The binder covers a patch of cobalt-precorrin-2 C20-methyltransferase formed by two helical segments and a loop. Each helical segment offers a leucine among polar and charged neighbours, while the loop presents methionine, proline, glycine and isoleucine in a row.

Target sequence: MQSTTRTSDGSRDLDALLHEHGLRNTPQRQLIYRIVSSSPQHVSAVHIQRQLEDLMPGISLPTVYATLELFAELGIVHKMAMVDGAMLYDTGQQRPHAHMVCRECGRIFDLDIPPVNSAEINAASEHGFTVDSGDLVLHGLCGDCRARLAGTLPSPTTAD

The starting design, a minibinder of 71 residues: SNVPEYFRRLRRIGINEYGLTEEQYKELAEDLKRRMDKIYKELGGKYDPDFDVLYTMFKALARRRFGVVIQ

In silico complex, binder last:
């Protein structure tokens, strides 16, 4: 059993990583990282900019986007392009993982499983293909939407 | 850090170039100082403000509180 879940040094790791690359850890960089790292889901630059308004009013969306792109280039955050062209970010420095897309609300959820398993890798290798990476996106219905739609359907029996 | 110099520059710009009253400037400066303190605490005492960040916030607050548009 390996210690694979996370490190306790997240914010201190940011300081060290930026300084290793000769970069200042400016207040906007620190605050943006805290929002991305504290979110349980992928976030957009728009979402981050909206959250920053309370502490740092007037921060521009281009500034947030440039910071996230810098973080992605440095490997501090992981970015994912959606089919509609929206760019989402998380600190996804852990293992690659799968995603679930709700057909009703459009939200994207992380699923902490490998996107490619040994079975798929082995099958590809039997065809002479070396697998470098893969993505797994599951399309369906999230729990909130399932509950809401169930509320519009006949209730189960109230039998004792 | 040159924070006192930054506030002197903000005052000159706000009052002389964009028509803030002294009282309006003081309200903005006090708000900005509270936000700087919050940011400083949020970042564990590792906050190095620069004028561009302060000016960006100053412009937004002037518009929000007084409807004064600072370029």
């Amino acid at each position: 059993m390996q210690s694979t879940t996370r490190t306790s040094d997240g914010s201190r790791d940011l300081d060290a990583l930026l300084h290793e690359h000769g970069l200042r850890n400016t207040p906007q960089r620190q605050l943006i990282y805290r929002i991305v790292s504290s979110s349980p889901q992928h976030v957009s630059a728009v979402h981050i900019q909206r959250q920053l308004e309370d502490l740092m009013p007037g921060i521009s969306l281009p500034t947030v986007y440039a910071t996230l792109e810098l973080f992605a280039e440095l490997g501090i955050v992981h970015k994912m392009a959606m089919v509609d062209g929206a760019m989402l970010y998380d600190t996804g420095q852990q293992r690659p993982h799968a995603h679930m897309v709700c057909r009703e609300c459009g939200r994207i959820f992380d699923l902490d499983i490998p996107p490619v398993n040994s079975a798929e890798i082995n099958a590809a290798s039997e065809h002479g293909f070396t697998v470098d990476s893969g993505d797994l996106v599951l399309h369906g219905l999230c729990g909130d939407c399932r509950a809401r739609l169930a509320g519009t359907l006949p209730s189960p029996t109230t039998a004792d | 850090s040159n924070v006192p110099e930054y506030f002197r520059r903000l005052r000159r710009i706000g009052i002389n170039e964009y028509g803030l009253t002294e009282e309006q400037y003081k309200e903005l400066a006090e708000d900005l100082k509270r936000r700087m303190d919050k940011i400083y605490k949020e970042l564990g005492g590792k906050y190095d403000p620069d004028f561009d960040v302060l000016y960006t916030m100053f412009k937004a607050l002037a518009r929000r509180r007084f409807g004064v548009v600072i370029q």

None of these binders has been made or assayed; their structures and binding effects are all computed.

The binder meets the target with helix 2, helix 3 and the loop between them. Each design below mutates the incumbent, the best design so far, and is compared with it.

## Design 1: positions 39, 43 and 48

I39→R + L43→Y + D48→F is predicted to be deleterious. In the starting binder, I39 on helix 2 rests against target L31 and L55, and L43, one turn along, covers target P27, Q30 and L31. Loop residue D48 only grazes the target. The variant cannot be placed reliably, so its contacts are unknown. A charge and a bulky ring plausibly fit poorly where two aliphatic side chains sat, but no single mutation can be blamed.

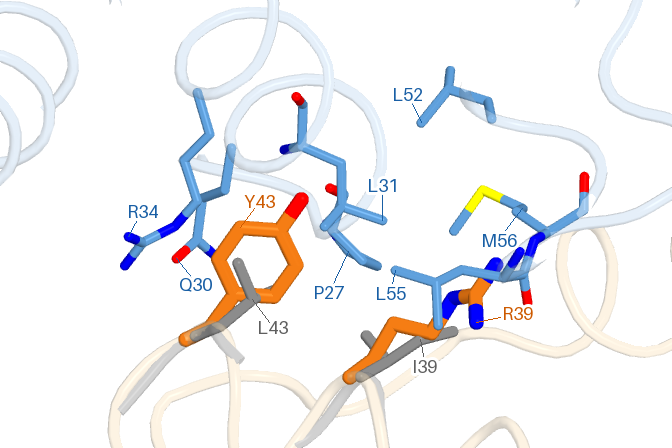
L43→Y and I39→R overlaid on the incumbent's pose near target P27, L31 and L55, with old side chains gray, new ones orange and target residues blue. Each close-up shows one of several predicted models, with close polar atoms joined by dashes; the description keeps to bonds found in a majority of the models.

## Design 2: positions 35, 48 and 50

With R35→G + D48→E + D50→E, predicted binding is reduced. Binder R35, on helix 2, hydrogen-bonds to the backbone of target D54 and lies against target P57; glycine does neither. In the binder's loop, E50 preserves the salt bridge to target R24, and E48 finds no lasting partner. Binder L43 also loses touch with target P27. Removing the side chain at 35 is the likeliest cause, especially as glycine tends to destabilize helices, though it is not tested alone.

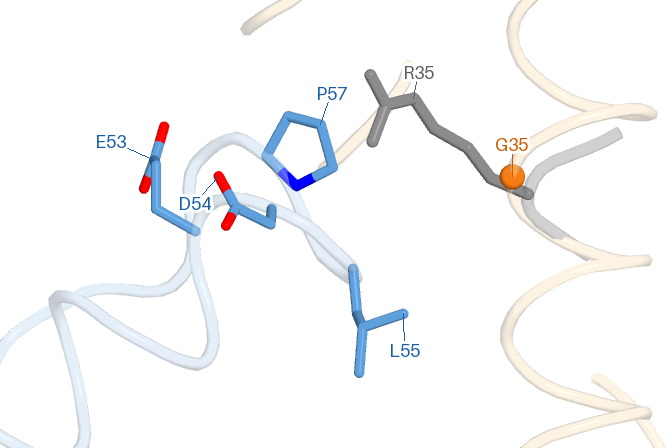
R35→G beside target D54, L55 and P57.

## Design 3: position 60

A60→L is predicted to be severely damaging. Binder A60, on helix 3, sets its methyl group against target P57, and with leucine there the model finds no dependable binding arrangement. The space over the proline is probably too shallow for it. Extra hydrophobic surface helps only when there is room to bury it.

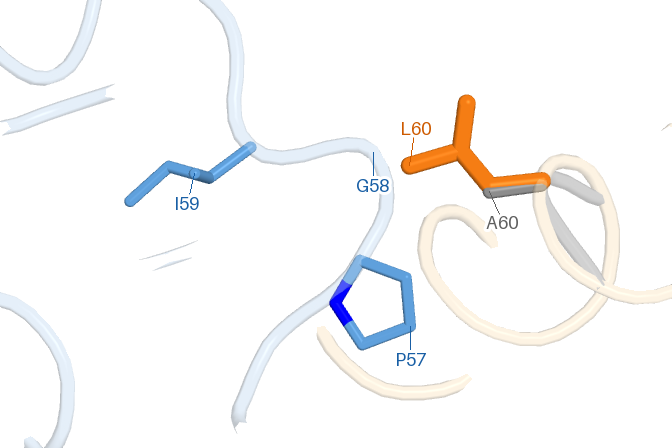
A60→L overlaid on the incumbent's pose beside target P57, G58 and I59.

## Design 4: position 43

The L43→Q variant is expected to be a much weaker binder. Leucine at this helix 2 position touches target P27, Q30 and L31, whereas the glutamine variant has no trustworthy placement. The two side chains are similar in size, which suggests that the trouble is polarity: an amide gives up its water and gains little from the target's proline and leucine.

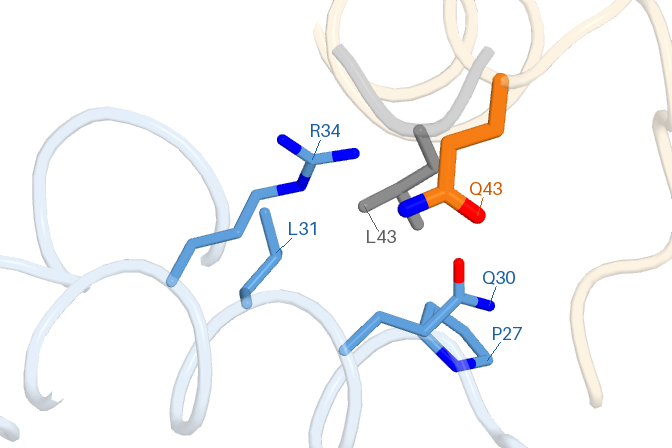
L43→Q overlaid on the incumbent's pose near target P27, Q30, L31 and R34.

## Design 5: position 57

M57→I is far inferior by the score. Binder M57 reaches from helix 3 to target M56 and P57, and after the mutation the complex is no longer modelled with confidence. Both side chains are hydrophobic, so shape is the probable issue. Isoleucine branches right next to the backbone, where methionine is slim and flexible.

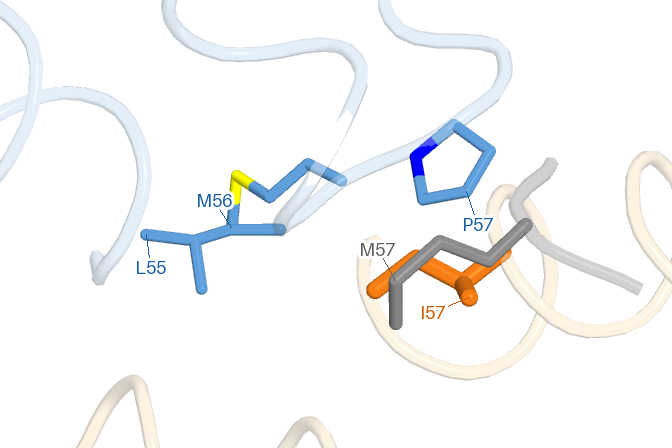
M57→I next to target L55, M56 and P57.

## Design 6: positions 38, 57 and 60

Predicted binding is sharply reduced by K38→W + M57→I + A60→L. In the incumbent, K38 on helix 2 leans on target L55, and M57 and A60 both meet target P57. The variant yields no credible complex. Since M57→I and A60→L each do badly alone, the result says little about the tryptophan except that it does not rescue them.

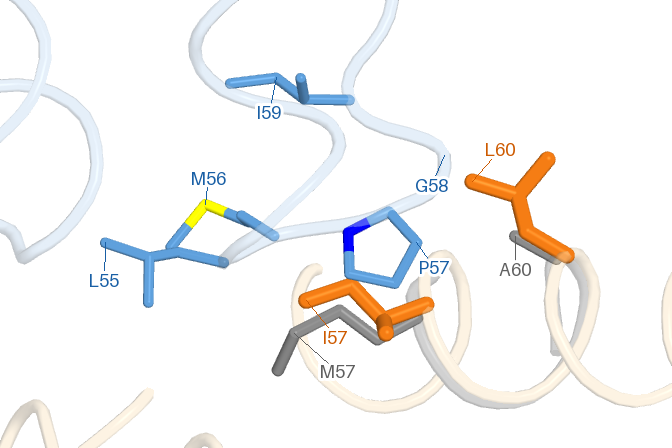
A60→L and M57→I overlaid on the incumbent's pose along target L55 to I59.

## Design 7: position 57

M57→N is predicted to be neutral. Binder N57 keeps the contacts with target M56 and P57 and adds a hydrogen bond to the backbone of target G58. This position evidently need not be hydrophobic, and the new bond may offset the loss of nonpolar surface. Without a clear gain, the starting design remains the incumbent.

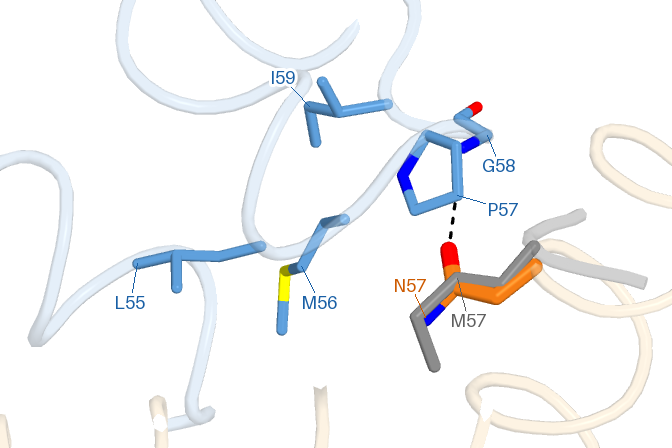
M57→N beside target M56, P57 and G58.

## Design 8: positions 38, 46 and 56

K38→W + K46→Y + T56→R is inferior by the score. Binder W38 touches target L55 as the lysine did, and R56 on helix 3 extends the threonine's contact with target G58 to I59. In the binder's loop, however, Y46 loses the backbone hydrogen bond between K46 and target Q30. That loss or the added bulk may be responsible; the contacts do not settle which.

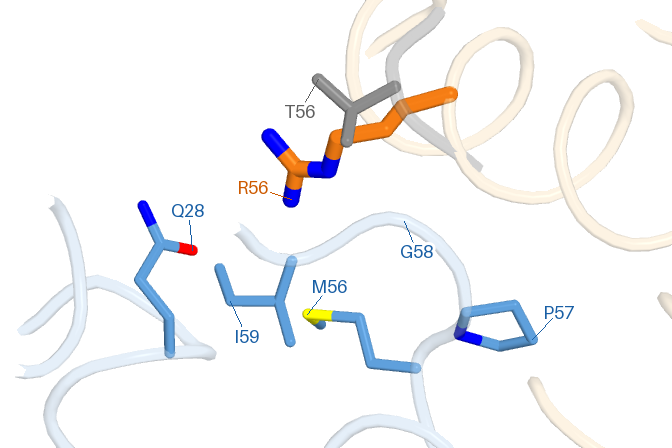
T56→R near target Q28, G58 and I59.

## Design 9: positions 35, 42 and 56

R35→A + E42→L + T56→I is expected to give a weaker binder. Before the change, binder R35 engages target D54 and P57, E42 on helix 2 makes a backbone hydrogen bond with target R34, and T56 lies on target G58. The variant's placement is too uncertain to read new contacts. As in design 2, a long side chain disappears from position 35, making that mutation a reasonable but unproven suspect.

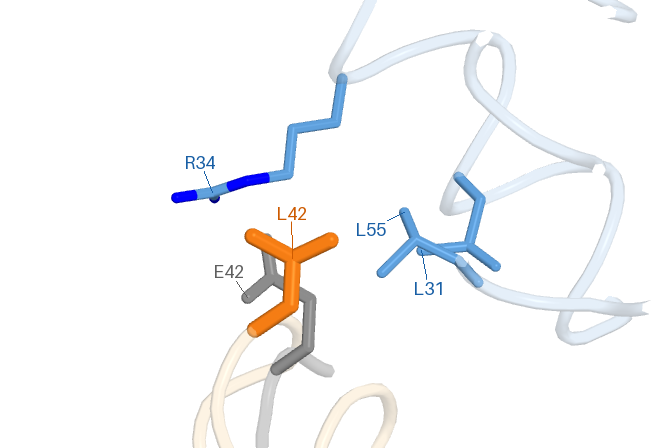
E42→L near target L31, R34 and L55.

## Design 10: positions 38, 42 and 57

After K38→R + E42→A + M57→R, predicted binding is essentially unchanged. Binder R38 stays on target L55 and adds a salt bridge to target D54. A42 retains the backbone hydrogen bond with target R34, which needs no glutamate side chain. R57 lies along target M56 and P57 and hydrogen-bonds to the proline's backbone. The added polar contacts bring no net gain, perhaps because water competes for them, and the mutations are not kept.

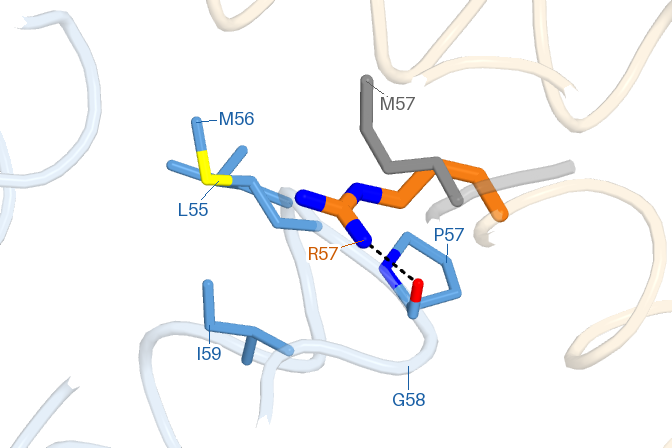
M57→R beside target M56, P57 and G58.

## Design 11: positions 35, 42 and 63

R35→K + E42→L + R63→K is predicted to be beneficial and becomes the incumbent. Binder K35 keeps the hydrogen bond to the backbone of target D54 and the contact with target P57, and L42 keeps the backbone bond with target R34. Position 63, on helix 3, has no persistent target contact before or after. These unchanged contacts do not explain the gain. Leucine may suit the neighbouring hydrophobic patch, but E42→L also appears in design 9 and cannot be credited alone.

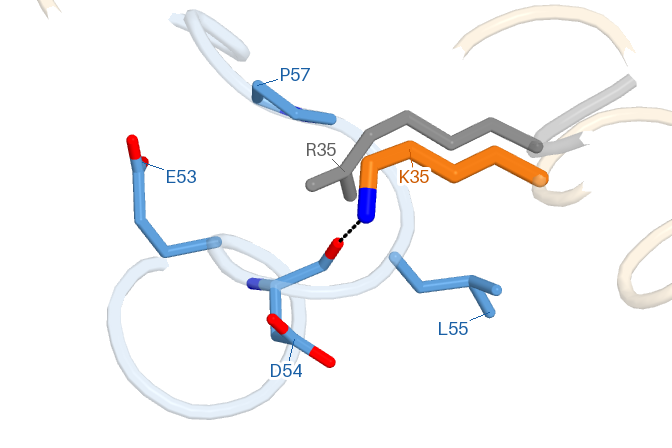
R35→K beside target D54, L55 and P57.

## Design 12: position 50

D50→N is predicted to be tolerated, with no gain, so the incumbent stands. Binder D50 forms a salt bridge with target R24 in the starting design but only brushes it in the incumbent, and N50 makes no stable contact. The charge on this loop residue appears to contribute little by now.

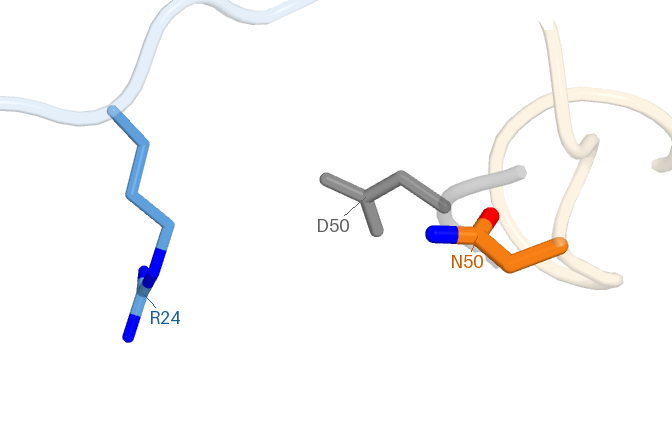
D50→N with target R24.

## Design 13: positions 38, 47 and 57

K38→V + Y47→V + M57→Y is predicted to be strongly deleterious. Binder K38 contacts target L55, loop residue Y47 contacts target P27, and M57 contacts target M56 and P57. No reliable complex emerges once they are replaced. The valines may be too short to reach their partners, or the tyrosine too bulky for the target's loop, and these effects cannot be separated.

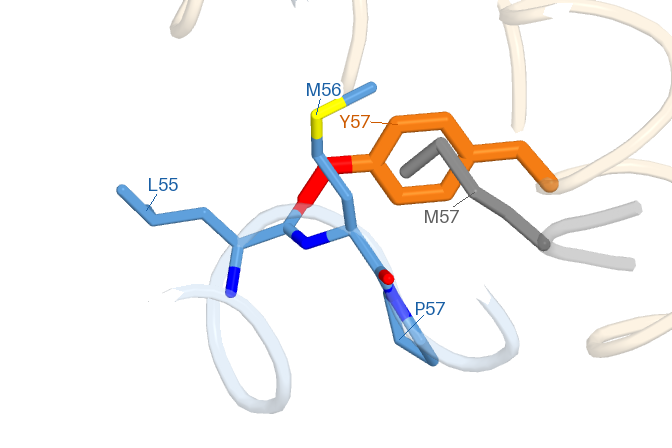
M57→Y next to target L55, M56 and P57.

## Design 14: position 46

K46→R leaves predicted binding about the same and is not carried forward. This binder loop position loses its backbone hydrogen bond with target Q30, and the arginine sits near the like charge of target R12. Both changes look unfavorable, so the neutral result suggests a peripheral position. It also casts doubt on that lost bond as the explanation for design 8.

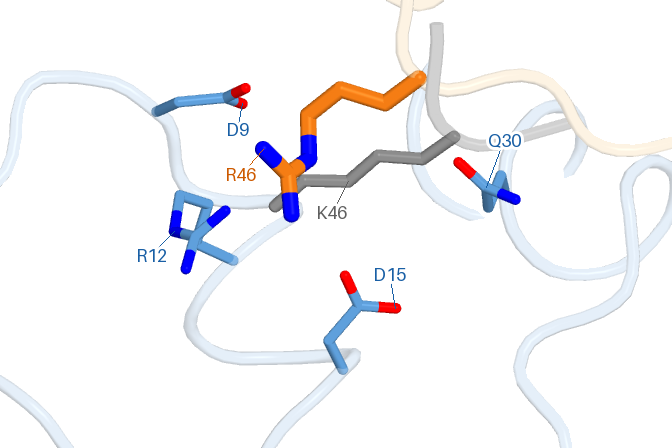
K46→R among target D9, R12, D15 and Q30.

## Design 15: position 57

On the present incumbent, M57→N is predicted to be advantageous, and it is kept. Binder N57 again holds methionine's contacts with target M56 and P57 and hydrogen-bonds to the backbone of target G58. This time helix 2 gains contacts too: K35 reaches target L55, and I39 reaches target M56. The same mutation is neutral in design 7, so its value seems to depend on the design 11 mutations, with which it may let the binder seat more closely.

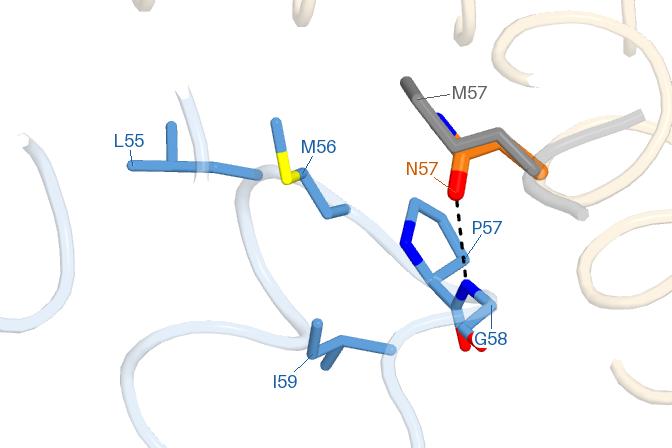
M57→N alongside target L55, M56, P57 and G58.

## Design 16: positions 39, 57 and 61

I39→F + N57→W + L61→I is expected to make a far weaker binder. Binder I39 nestles among target L31, L55 and M56, N57 bonds to the target's loop, and L61 on helix 3 touches target P57. The variant cannot be positioned with any certainty. Two aromatic rings probably overcrowd the centre of the interface, though losing the asparagine's bond or changing the branching at 61 could also matter.

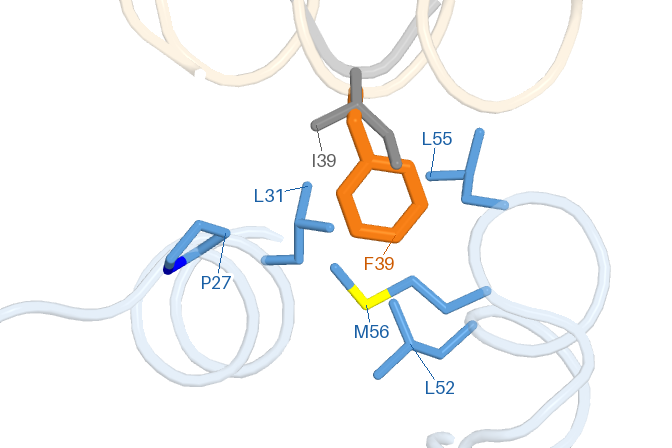
I39→F overlaid on the incumbent's pose among target L31, L55 and M56.

## Design 17: position 53

With V53→E, predicted binding is improved, and the variant becomes the incumbent. Binder V53, on helix 3, touches target M56 in the starting design but has no consistent contact by this stage. The glutamate only skims target Q28 and M56, too lightly to explain the gain. One possibility is that a polar residue better suits a partly exposed position at the rim.

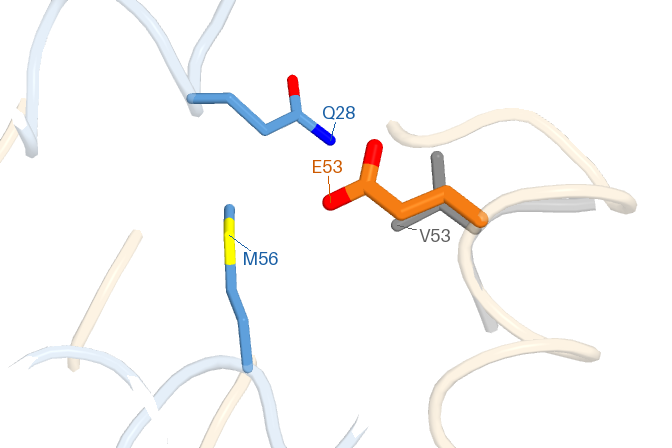
Binder V53→E near target Q28 and M56.

## The resulting binder

The best design is design 17, which carries R35→K + E42→L + V53→E + M57→N + R63→K. It is far superior to the starting design by the score, and its interface is predicted with confidence.

Final sequence: SNVPEYFRRLRRIGINEYGLTEEQYKELAEDLKRKMDKIYKLLGGKYDPDFDELYTNFKALAKRRFGVVIQ

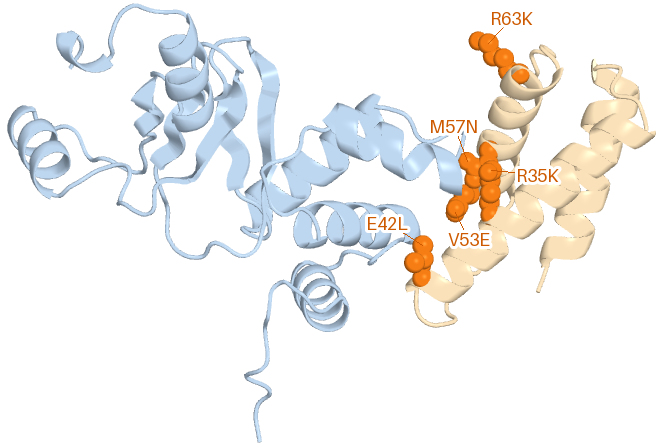
The final complex, with the target pale blue, the binder pale orange and the side chains that differ from the start as orange spheres.

## What the target asks of a binder

The predictions favor medium-sized aliphatic side chains on helix 2. Binder I39 covers target L31, L55 and M56, L43 covers target P27, Q30 and L31, and in the final model L42 also rests on target L31. Binder K38 and Y47 flank this cluster, on target L55 and P27 respectively. Position 35 appears to need a long hydrogen-bond donor, such as lysine, that reaches the backbone of target D54.

On helix 3, the predictions favor a close fit around target P57 and G58. That means a small alanine at 60 and, at 57, a side chain that is neither aromatic nor branched next to the backbone, with asparagine doing best alongside the design 11 mutations. Binder T56 and L61 complete the packing, R64 hydrogen-bonds to the backbone of target P57, and glutamate is preferred to valine at binder position 53.

The clearest things to avoid are glutamine at binder position 43, isoleucine at 57 and leucine at 60. Combined mutations also warn, less firmly, against charge or a ring at 39, a ring at 57 and a short side chain at 35. Loop positions 46 and 50 accept conservative changes, with no predicted benefit.